A nanobody against holo-[acyl-carrier-protein] synthase

The target is a bacterial holo-[acyl-carrier-protein] synthase: MAVSGVGVDLVQVKRIEAMFNRFPDRVRNRIFTSAEVEFCEGIAGKYLSYAGRFAAKEAFAKALGTGLRGVIGWQEIEICDNERSRPTIKVKGRAQEYLGKRKVHLSITHLPDYAAAVVVIED

The starting nanobody is: QVQLVESGGGLVQAGGSLRLSCAASGSDFIPDFMGWYRQAPGKQRDFLAVIDDDGGTDYADSVKGRFTISRDNAKNTAYLQMNSLKVEDTAVYYCAALLFRGERDLYWGQGTQVTVSS

Structure prediction before any mutation:
Amino acid sequence: MAVSGVGVDLVQVKRIEAMFNRFPDRVRNRIFTSAEVEFCEGIAGKYLSYAGRFAAKEAFAKALGTGLRGVIGWQEIEICDNERSRPTIKVKGRAQEYLGKRKVHLSITHLPDYAAAVVVIED
Amino acid sequence: QVQLVESGGGLVQAGGSLRLSCAASGSDFIPDFMGWYRQAPGKQRDFLAVIDDDGGTDYADSVKGRFTISRDNAKNTAYLQMNSLKVEDTAVYYCAALLFRGERDLYWGQGTQVTVSS
């Protein structure tokens, strides 16, 4: 077992909120999957949840070493919540091709103003 | 840093057309979104159109059917084709770019004047 990548990202919640307020739903729907939107829109503090997912996608791309733009798409990465369990990452398309069969670990934490995520990829 | 330069503004008679251009420079990456806004005297800056890096678009209701946004990623340039122009379209038109990077996410151009005469 070896760590093949680590990524971390920190996101201001107010920047996510400002982005959603300034642009039409198309920007939101470009970044987040329909399942993610459905989950976030159904809870209080939705921008905190969006910020956590944004941070997780950035952290994953950093850990993978590809970045997002022109290599893998935002919609190819989905942060999944299962009731009382930790969030997990589901990938498809090019993100899956780059990841291969490696295991991915995710942790998300937040304060009122910030969300942070760490992703570890192991061989 | 990213810089946006608009061109193509000017004076046009009602019913006419103009095409605005916005060239982005100063980044190794193309913007995730490019868009157009306008500001008439004494009013707030209003959203008009946005295009993502895959060519998906969205428009304000006030310009749907008359304005078309497009982009050329090789030239890092966005365009706004404005048809059937009306006097109420008179405004300063601003280009915007959104990059999901760490420091800033939204960049503005300096604006180009569009004046529609009757």

The site is largely helical. It combines the target's hydrophobic Met19, Phe23, Val27, Ile31, Phe54 and Trp74 with its charged Arg15, Arg22, Asp25, Arg26, Arg30, Glu58 and Arg69. Numbering runs sequentially along each chain rather than by an antibody scheme. Every structure and binding effect here is computed, not measured. Each trial alters the incumbent, the best design so far, and all changes are to the binder.

Trial 1. We begin with F33N/V50L/D58Y. In CDR1, Phe33 rests against the target's Val27 and Arg30; in CDR2, Val50 meets target Phe23 and Pro24, and Asp58 meets target Pro24 and Arg26. The combination is predicted to destabilize the complex severely. No reliable arrangement emerges, so the cause is uncertain, though losing an aromatic ring and an acid near arginines could contribute.

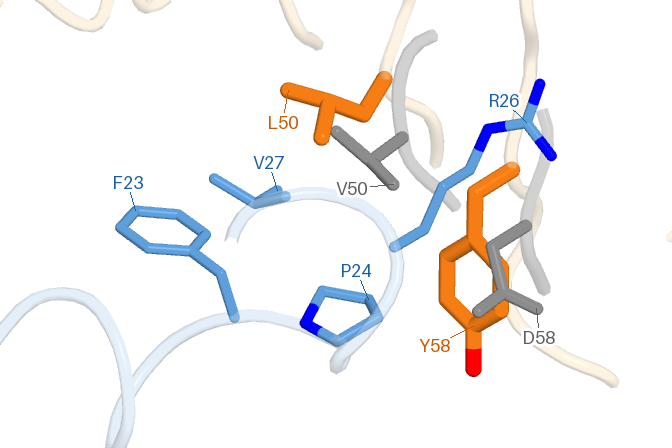
D58Y and V50L near target Phe23, Pro24 and Arg26, with old side chains gray, new ones orange and target residues blue. Here and below, any dashes link polar atoms that lie close in one sampled model; the text goes by what most predictions agree on, which may be fewer bonds.

Trial 2. Next comes D58Y/F100N/D105Y. Besides Asp58, this replaces CDR3's Phe100, nestled among the target's Met19, Ile31, Phe54 and Trp74, and Asp105, which forms a salt bridge with target Arg15. A large destabilization is predicted. The binder cannot be placed with confidence; a small, polar asparagine would plausibly fill that hydrophobic pocket poorly.

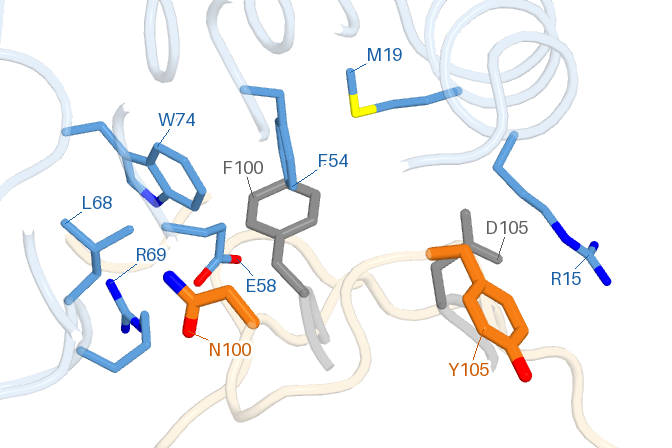
F100N and D105Y with target Arg15, Met19, Phe54 and Trp74.

Trial 3. V50K/F100Y/D105L alters the valine beside target Phe23, the pocket phenylalanine and the partner of target Arg15. This too is predicted to destabilize the complex greatly. With no trustworthy structure, we can only suspect the cost of burying a charge or a hydroxyl, or of losing the salt bridge.

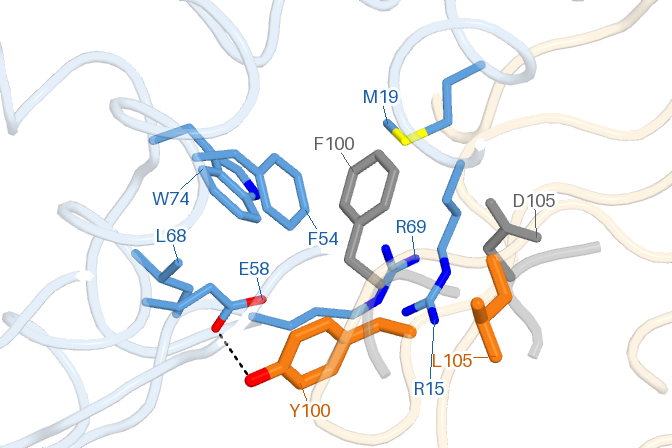
F100Y and D105L with target Arg15, Met19, Phe54 and Trp74.

Trial 4. In F33R/D53S/T57S, Phe33 and Asp53 both engage the target's Arg30, the latter through a salt bridge, while Thr57 grazes target Arg26. The complex is predicted to be far less stable. Its geometry is unresolved, but adding a positive charge and removing a negative one probably suits these arginines badly.

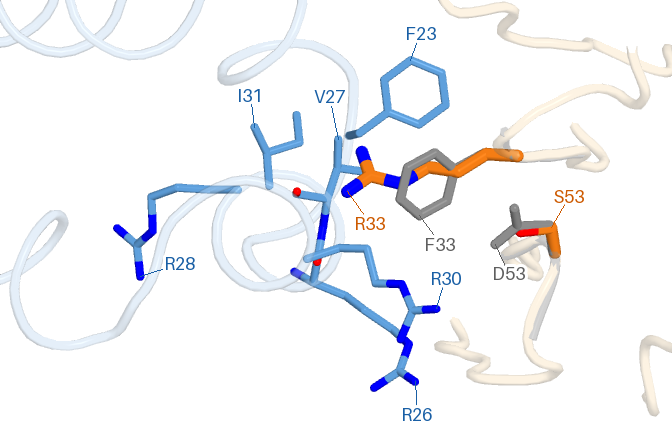
F33R and D53S, laid onto the earlier pose, near target Arg26, Val27 and Arg30.

Trial 5. Now consider P31I/F33L/R104Q. Pro31 has no lasting contact, Phe33 lies against target Val27 and Arg30, and CDR3's Arg104 skims target Arg15. These changes are predicted to stabilize the complex strongly, and the variant becomes the incumbent. Leu33 meets the target's Phe23 and Arg26, Gln104 forms a backbone hydrogen bond to target Arg15, and Ile31 stays uninvolved. Framework Phe47 moves from target Pro24 to Phe23. Better hydrophobic fit and less charge repulsion may both help, though neither is isolated.

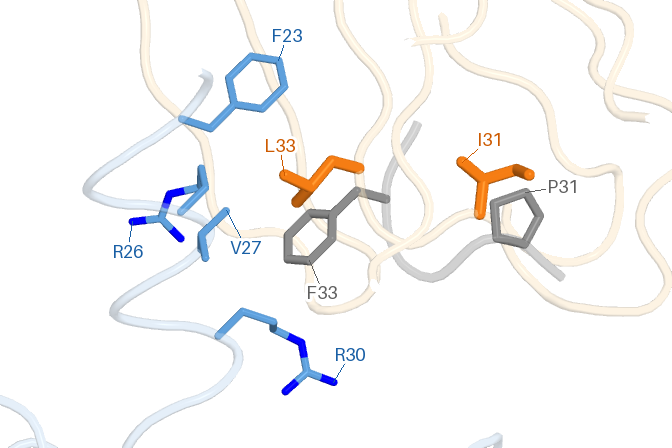
F33L and P31I with target Phe23, Arg26, Val27 and Arg30.

Trial 6. We turn to T57F/E103G/L106D. Thr57 brushes target Arg26, Glu103 has no regular partner, and CDR3's Leu106 leans on target Arg22 and Phe23. The set is predicted to stabilize the complex and is carried forward. Asp106 takes over a salt bridge to target Arg22 from Asp105, Phe57 makes a backbone hydrogen bond to target Arg26, and Gly103 lightly touches target Arg15. Binder Asp32 also pairs with target Arg69. Improved charge matching is one plausible explanation.

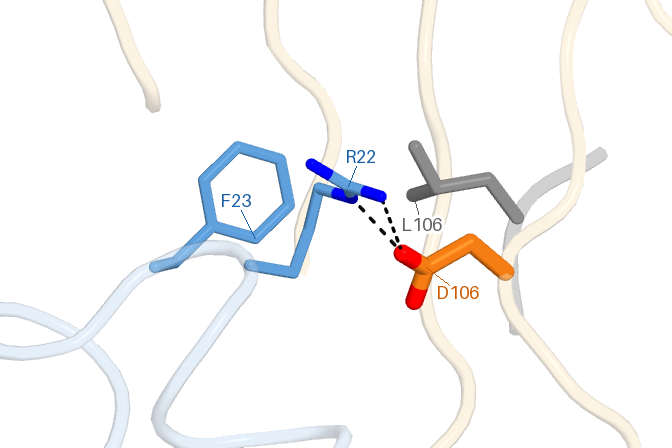
L106D beside target Arg22 and Phe23.

Trial 7. In D28T/L99Y/R101K, Asp28 has no persistent contact and Leu99 just reaches target Arg15. CDR3's Arg101 pairs with target Glu58 but sits near the like-charged target Arg69. Predicted stability is essentially unchanged, so the incumbent stays. Lys101 keeps touching target Glu58 and bridges to target Asp9, while Tyr99 gains a backbone hydrogen bond to target Arg15. Phe100 loses its own bond to that arginine, so gains and losses may cancel.

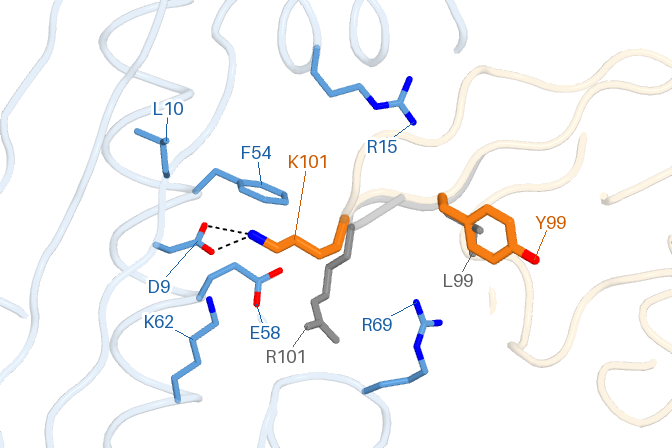
R101K and L99Y with target Asp9, Arg15, Glu58 and Arg69.

Trial 8. I30M/G56E/A96P involves marginal contacts: Ile30 with target Arg69, Gly56 with target Arg26, and Ala96 with target Phe23. The changes are predicted to leave the complex about as stable as before, and none is kept. Pro96 settles against target Arg22 and Phe23, and Asp54 pairs with target Arg30, but Phe57 loses its backbone hydrogen bond, perhaps an even trade.

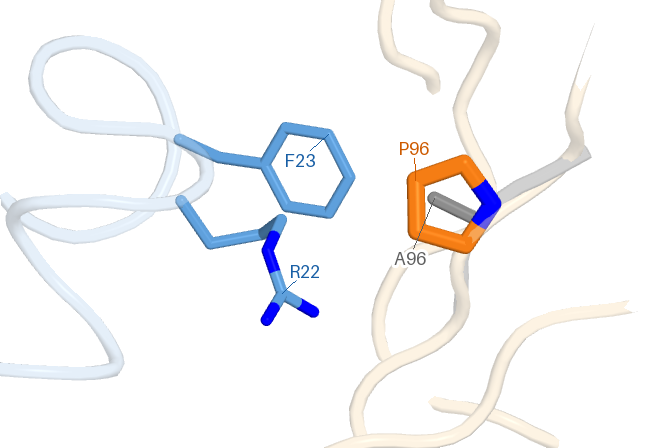
A96P beside target Arg22 and Phe23.

Trial 9. With D32K/D52S/A96G we replace Asp32, paired with target Arg69; Asp52, paired with target Arg26 and Arg30; and Ala96, at the edge of target Phe23. The prediction is a sharply destabilized complex. The binder shifts: Lys32 finds target Glu58, Ser52 only grazes target Trp74, and Gly96 loses touch. The lost acids probably helped hold it in register.

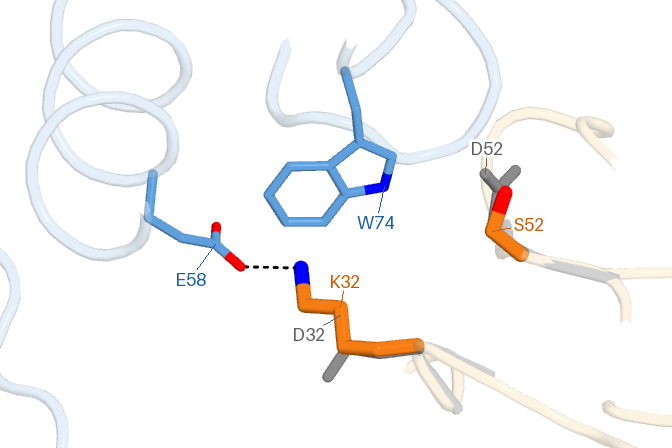
D52S and D32K with target Glu58 and Trp74, the old binder laid onto the new pose.

Trial 10. Next is D54Y/L98V/D106W. Asp54 skims target Arg30, Leu98 covers target Met19, Arg22 and Phe23, and Asp106 bridges to target Arg22. Together they are predicted to destabilize the complex substantially. In a displaced pose, Tyr54 reaches the target's Val71 to Gly73 and Glu76, Trp106 lies against target Ala18, Arg22 and Phe23, and Val98 retains only target Phe23. The new aromatic contacts apparently cannot repay what is lost, including Leu33's grip.

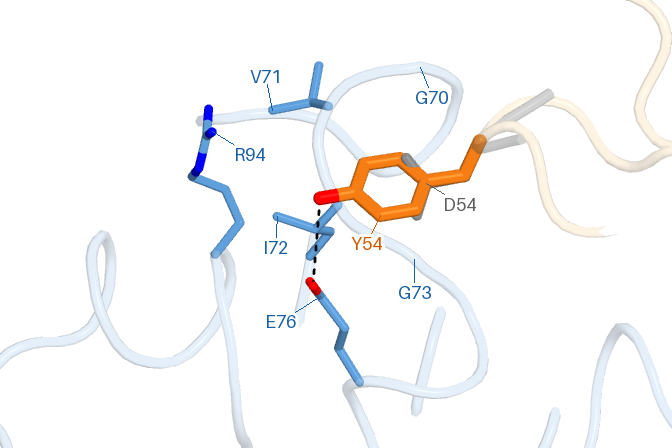
D54Y near target Val71, Ile72, Gly73 and Glu76, the old binder laid onto the new pose.

Trial 11. I30M/D58L/R101T changes Ile30, on the fringe of target Arg69; Asp58, which bridges to target Arg26 though close to target Asp25; and Arg101, the partner of target Glu58. A steep loss of stability is predicted. No dependable structure results. Since I30M appeared in a neutral trial, suspicion falls on the lost salt bridges.

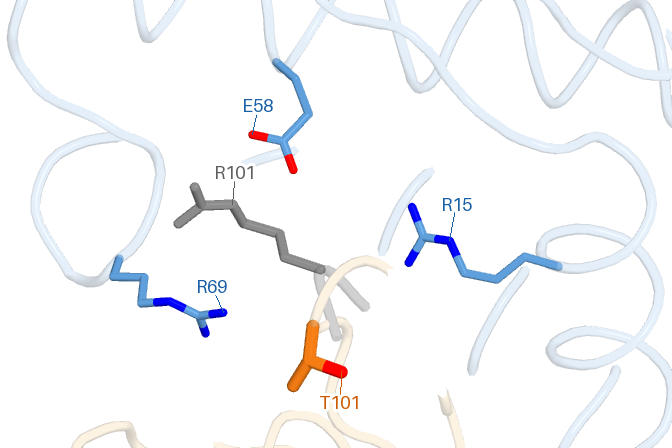
R101T, laid onto the earlier pose, with target Arg15, Glu58 and Arg69.

Trial 12. In F29Y/L33H/D106L, Phe29 rests on target Arg69, Leu33 on target Phe23 and Arg26, and Asp106 pairs with target Arg22. The variant is predicted to destabilize the complex heavily. Its placement is uncertain. Earlier incumbents tolerated Leu106, so a polar histidine beside target Phe23 is a likelier culprit, though unproven.

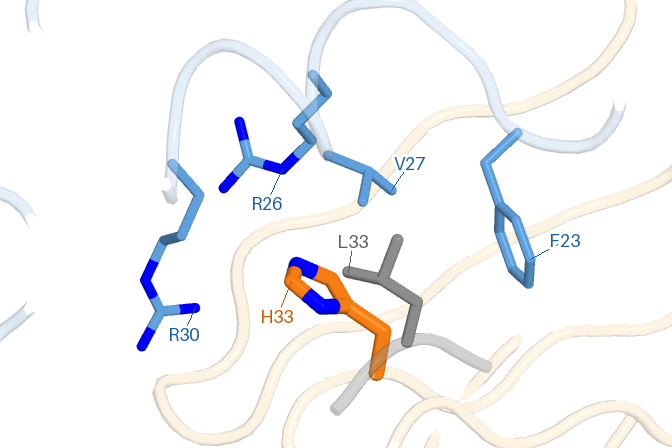
L33H with target Phe23, Arg26, Val27 and Arg30.

Trial 13. Now take G35V/L99F/R101S. Gly35 and Leu99 make glancing contact with target Phe23 and Arg15 respectively, and Arg101 sits by target Glu58 and Arg69. The changes are predicted to stabilize the complex, giving a new incumbent. Val35 presses against target Phe23, Phe99 makes a backbone hydrogen bond to target Arg15, and Ser101 hydrogen-bonds to target Glu58. Fuller packing and relief of repulsion may outweigh the lost salt bridges of Arg101 and Asp32.

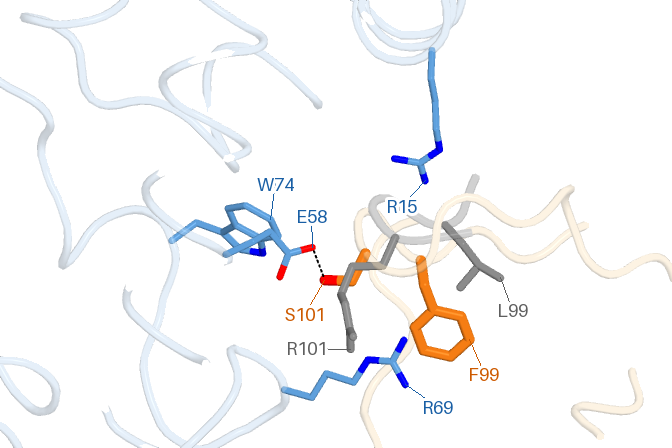
R101S and L99F with target Arg15, Glu58, Arg69 and Trp74.

Trial 14. D28T/F57T/S101R alters the uninvolved Asp28, Phe57, now only brushing target Arg26, and Ser101, bonded to target Glu58. The complex is predicted to be much less stable. Arg101 regains its salt bridge and its proximity to target Arg69, the pose shifts, and Leu33 leaves target Phe23 and Arg26. Repulsion may contribute, but Arg101 and Thr57 both served in earlier incumbents, so the contacts do not fully explain the drop.

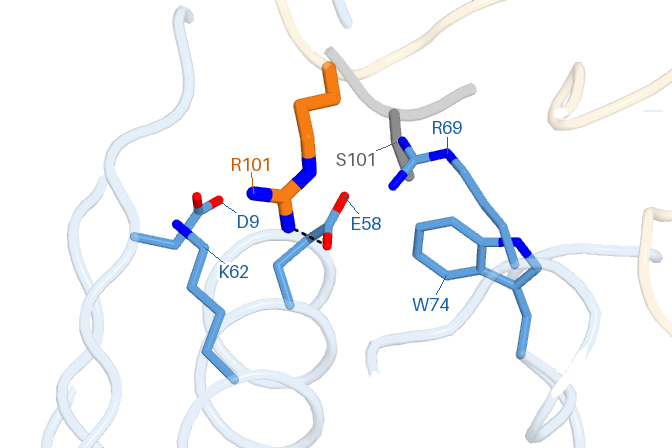
S101R with target Asp9, Glu58, Lys62 and Arg69.

Trial 15. In D52G/D53E/G103A, Asp52 engages target Arg26 and Arg30, Asp53 bridges to target Arg30, and Gly103 lies near target Arg15. This is predicted to destabilize the complex markedly. The binder moves, Gly52 and Ala103 lose contact, and Glu53 turns to target Arg69 and Gly70. As in trial 9, removing Asp52 accompanies a shift, suggesting that it anchors CDR2.

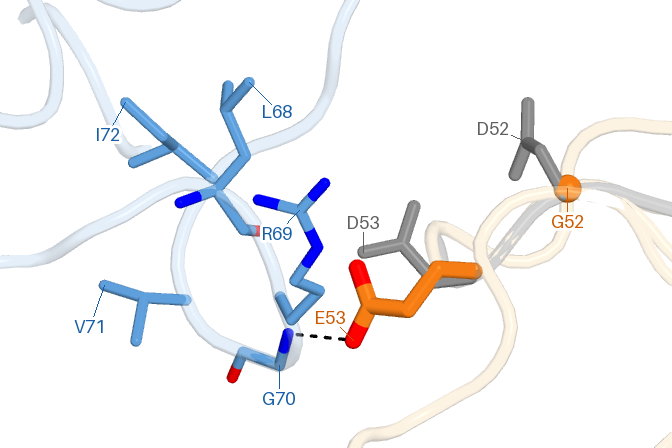
D53E and D52G near target Arg69 and Gly70, the old binder laid onto the new pose.

The best design comes from trial 13 and also carries the changes of trials 5 and 6. It is predicted to form a far more stable complex than the start, with a confidently modelled interface.

Its sequence is: QVQLVESGGGLVQAGGSLRLSCAASGSDFIIDLMVWYRQAPGKQRDFLAVIDDDGGFDYADSVKGRFTISRDNAKNTAYLQMNSLKVEDTAVYYCAALFFSGGQDDYWGQGTQVTVSS

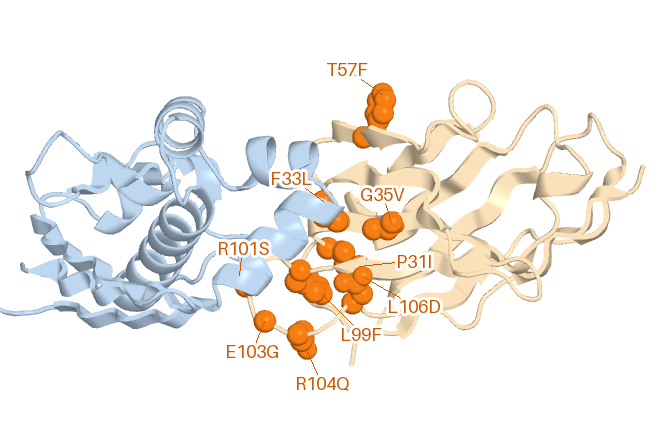
The final complex, with the target pale blue, the binder pale orange and side chains that differ from the start as orange spheres.

So what does this target want? Changes always came in groups, making individual assignments inferences. The predictions favor hydrophobic binder residues around the target's Phe23, namely Leu33, Val35, Phe47 and Val50, and the binder's Phe100 against the target's Ile31, Phe54 and Trp74. They favor aspartates at binder positions 52, 53, 58 and 106, facing target Arg26, Arg30 and Arg22. In CDR3, they favor backbone hydrogen bonds from positions 99 and 100 to target Arg15, and a small, neutral serine at 101 beside target Glu58. They disfavor polar or charged replacements at binder positions 33, 50 and 100, removal of Asp52 or Asp58, and new contacts gained by displacing the binder from this arrangement.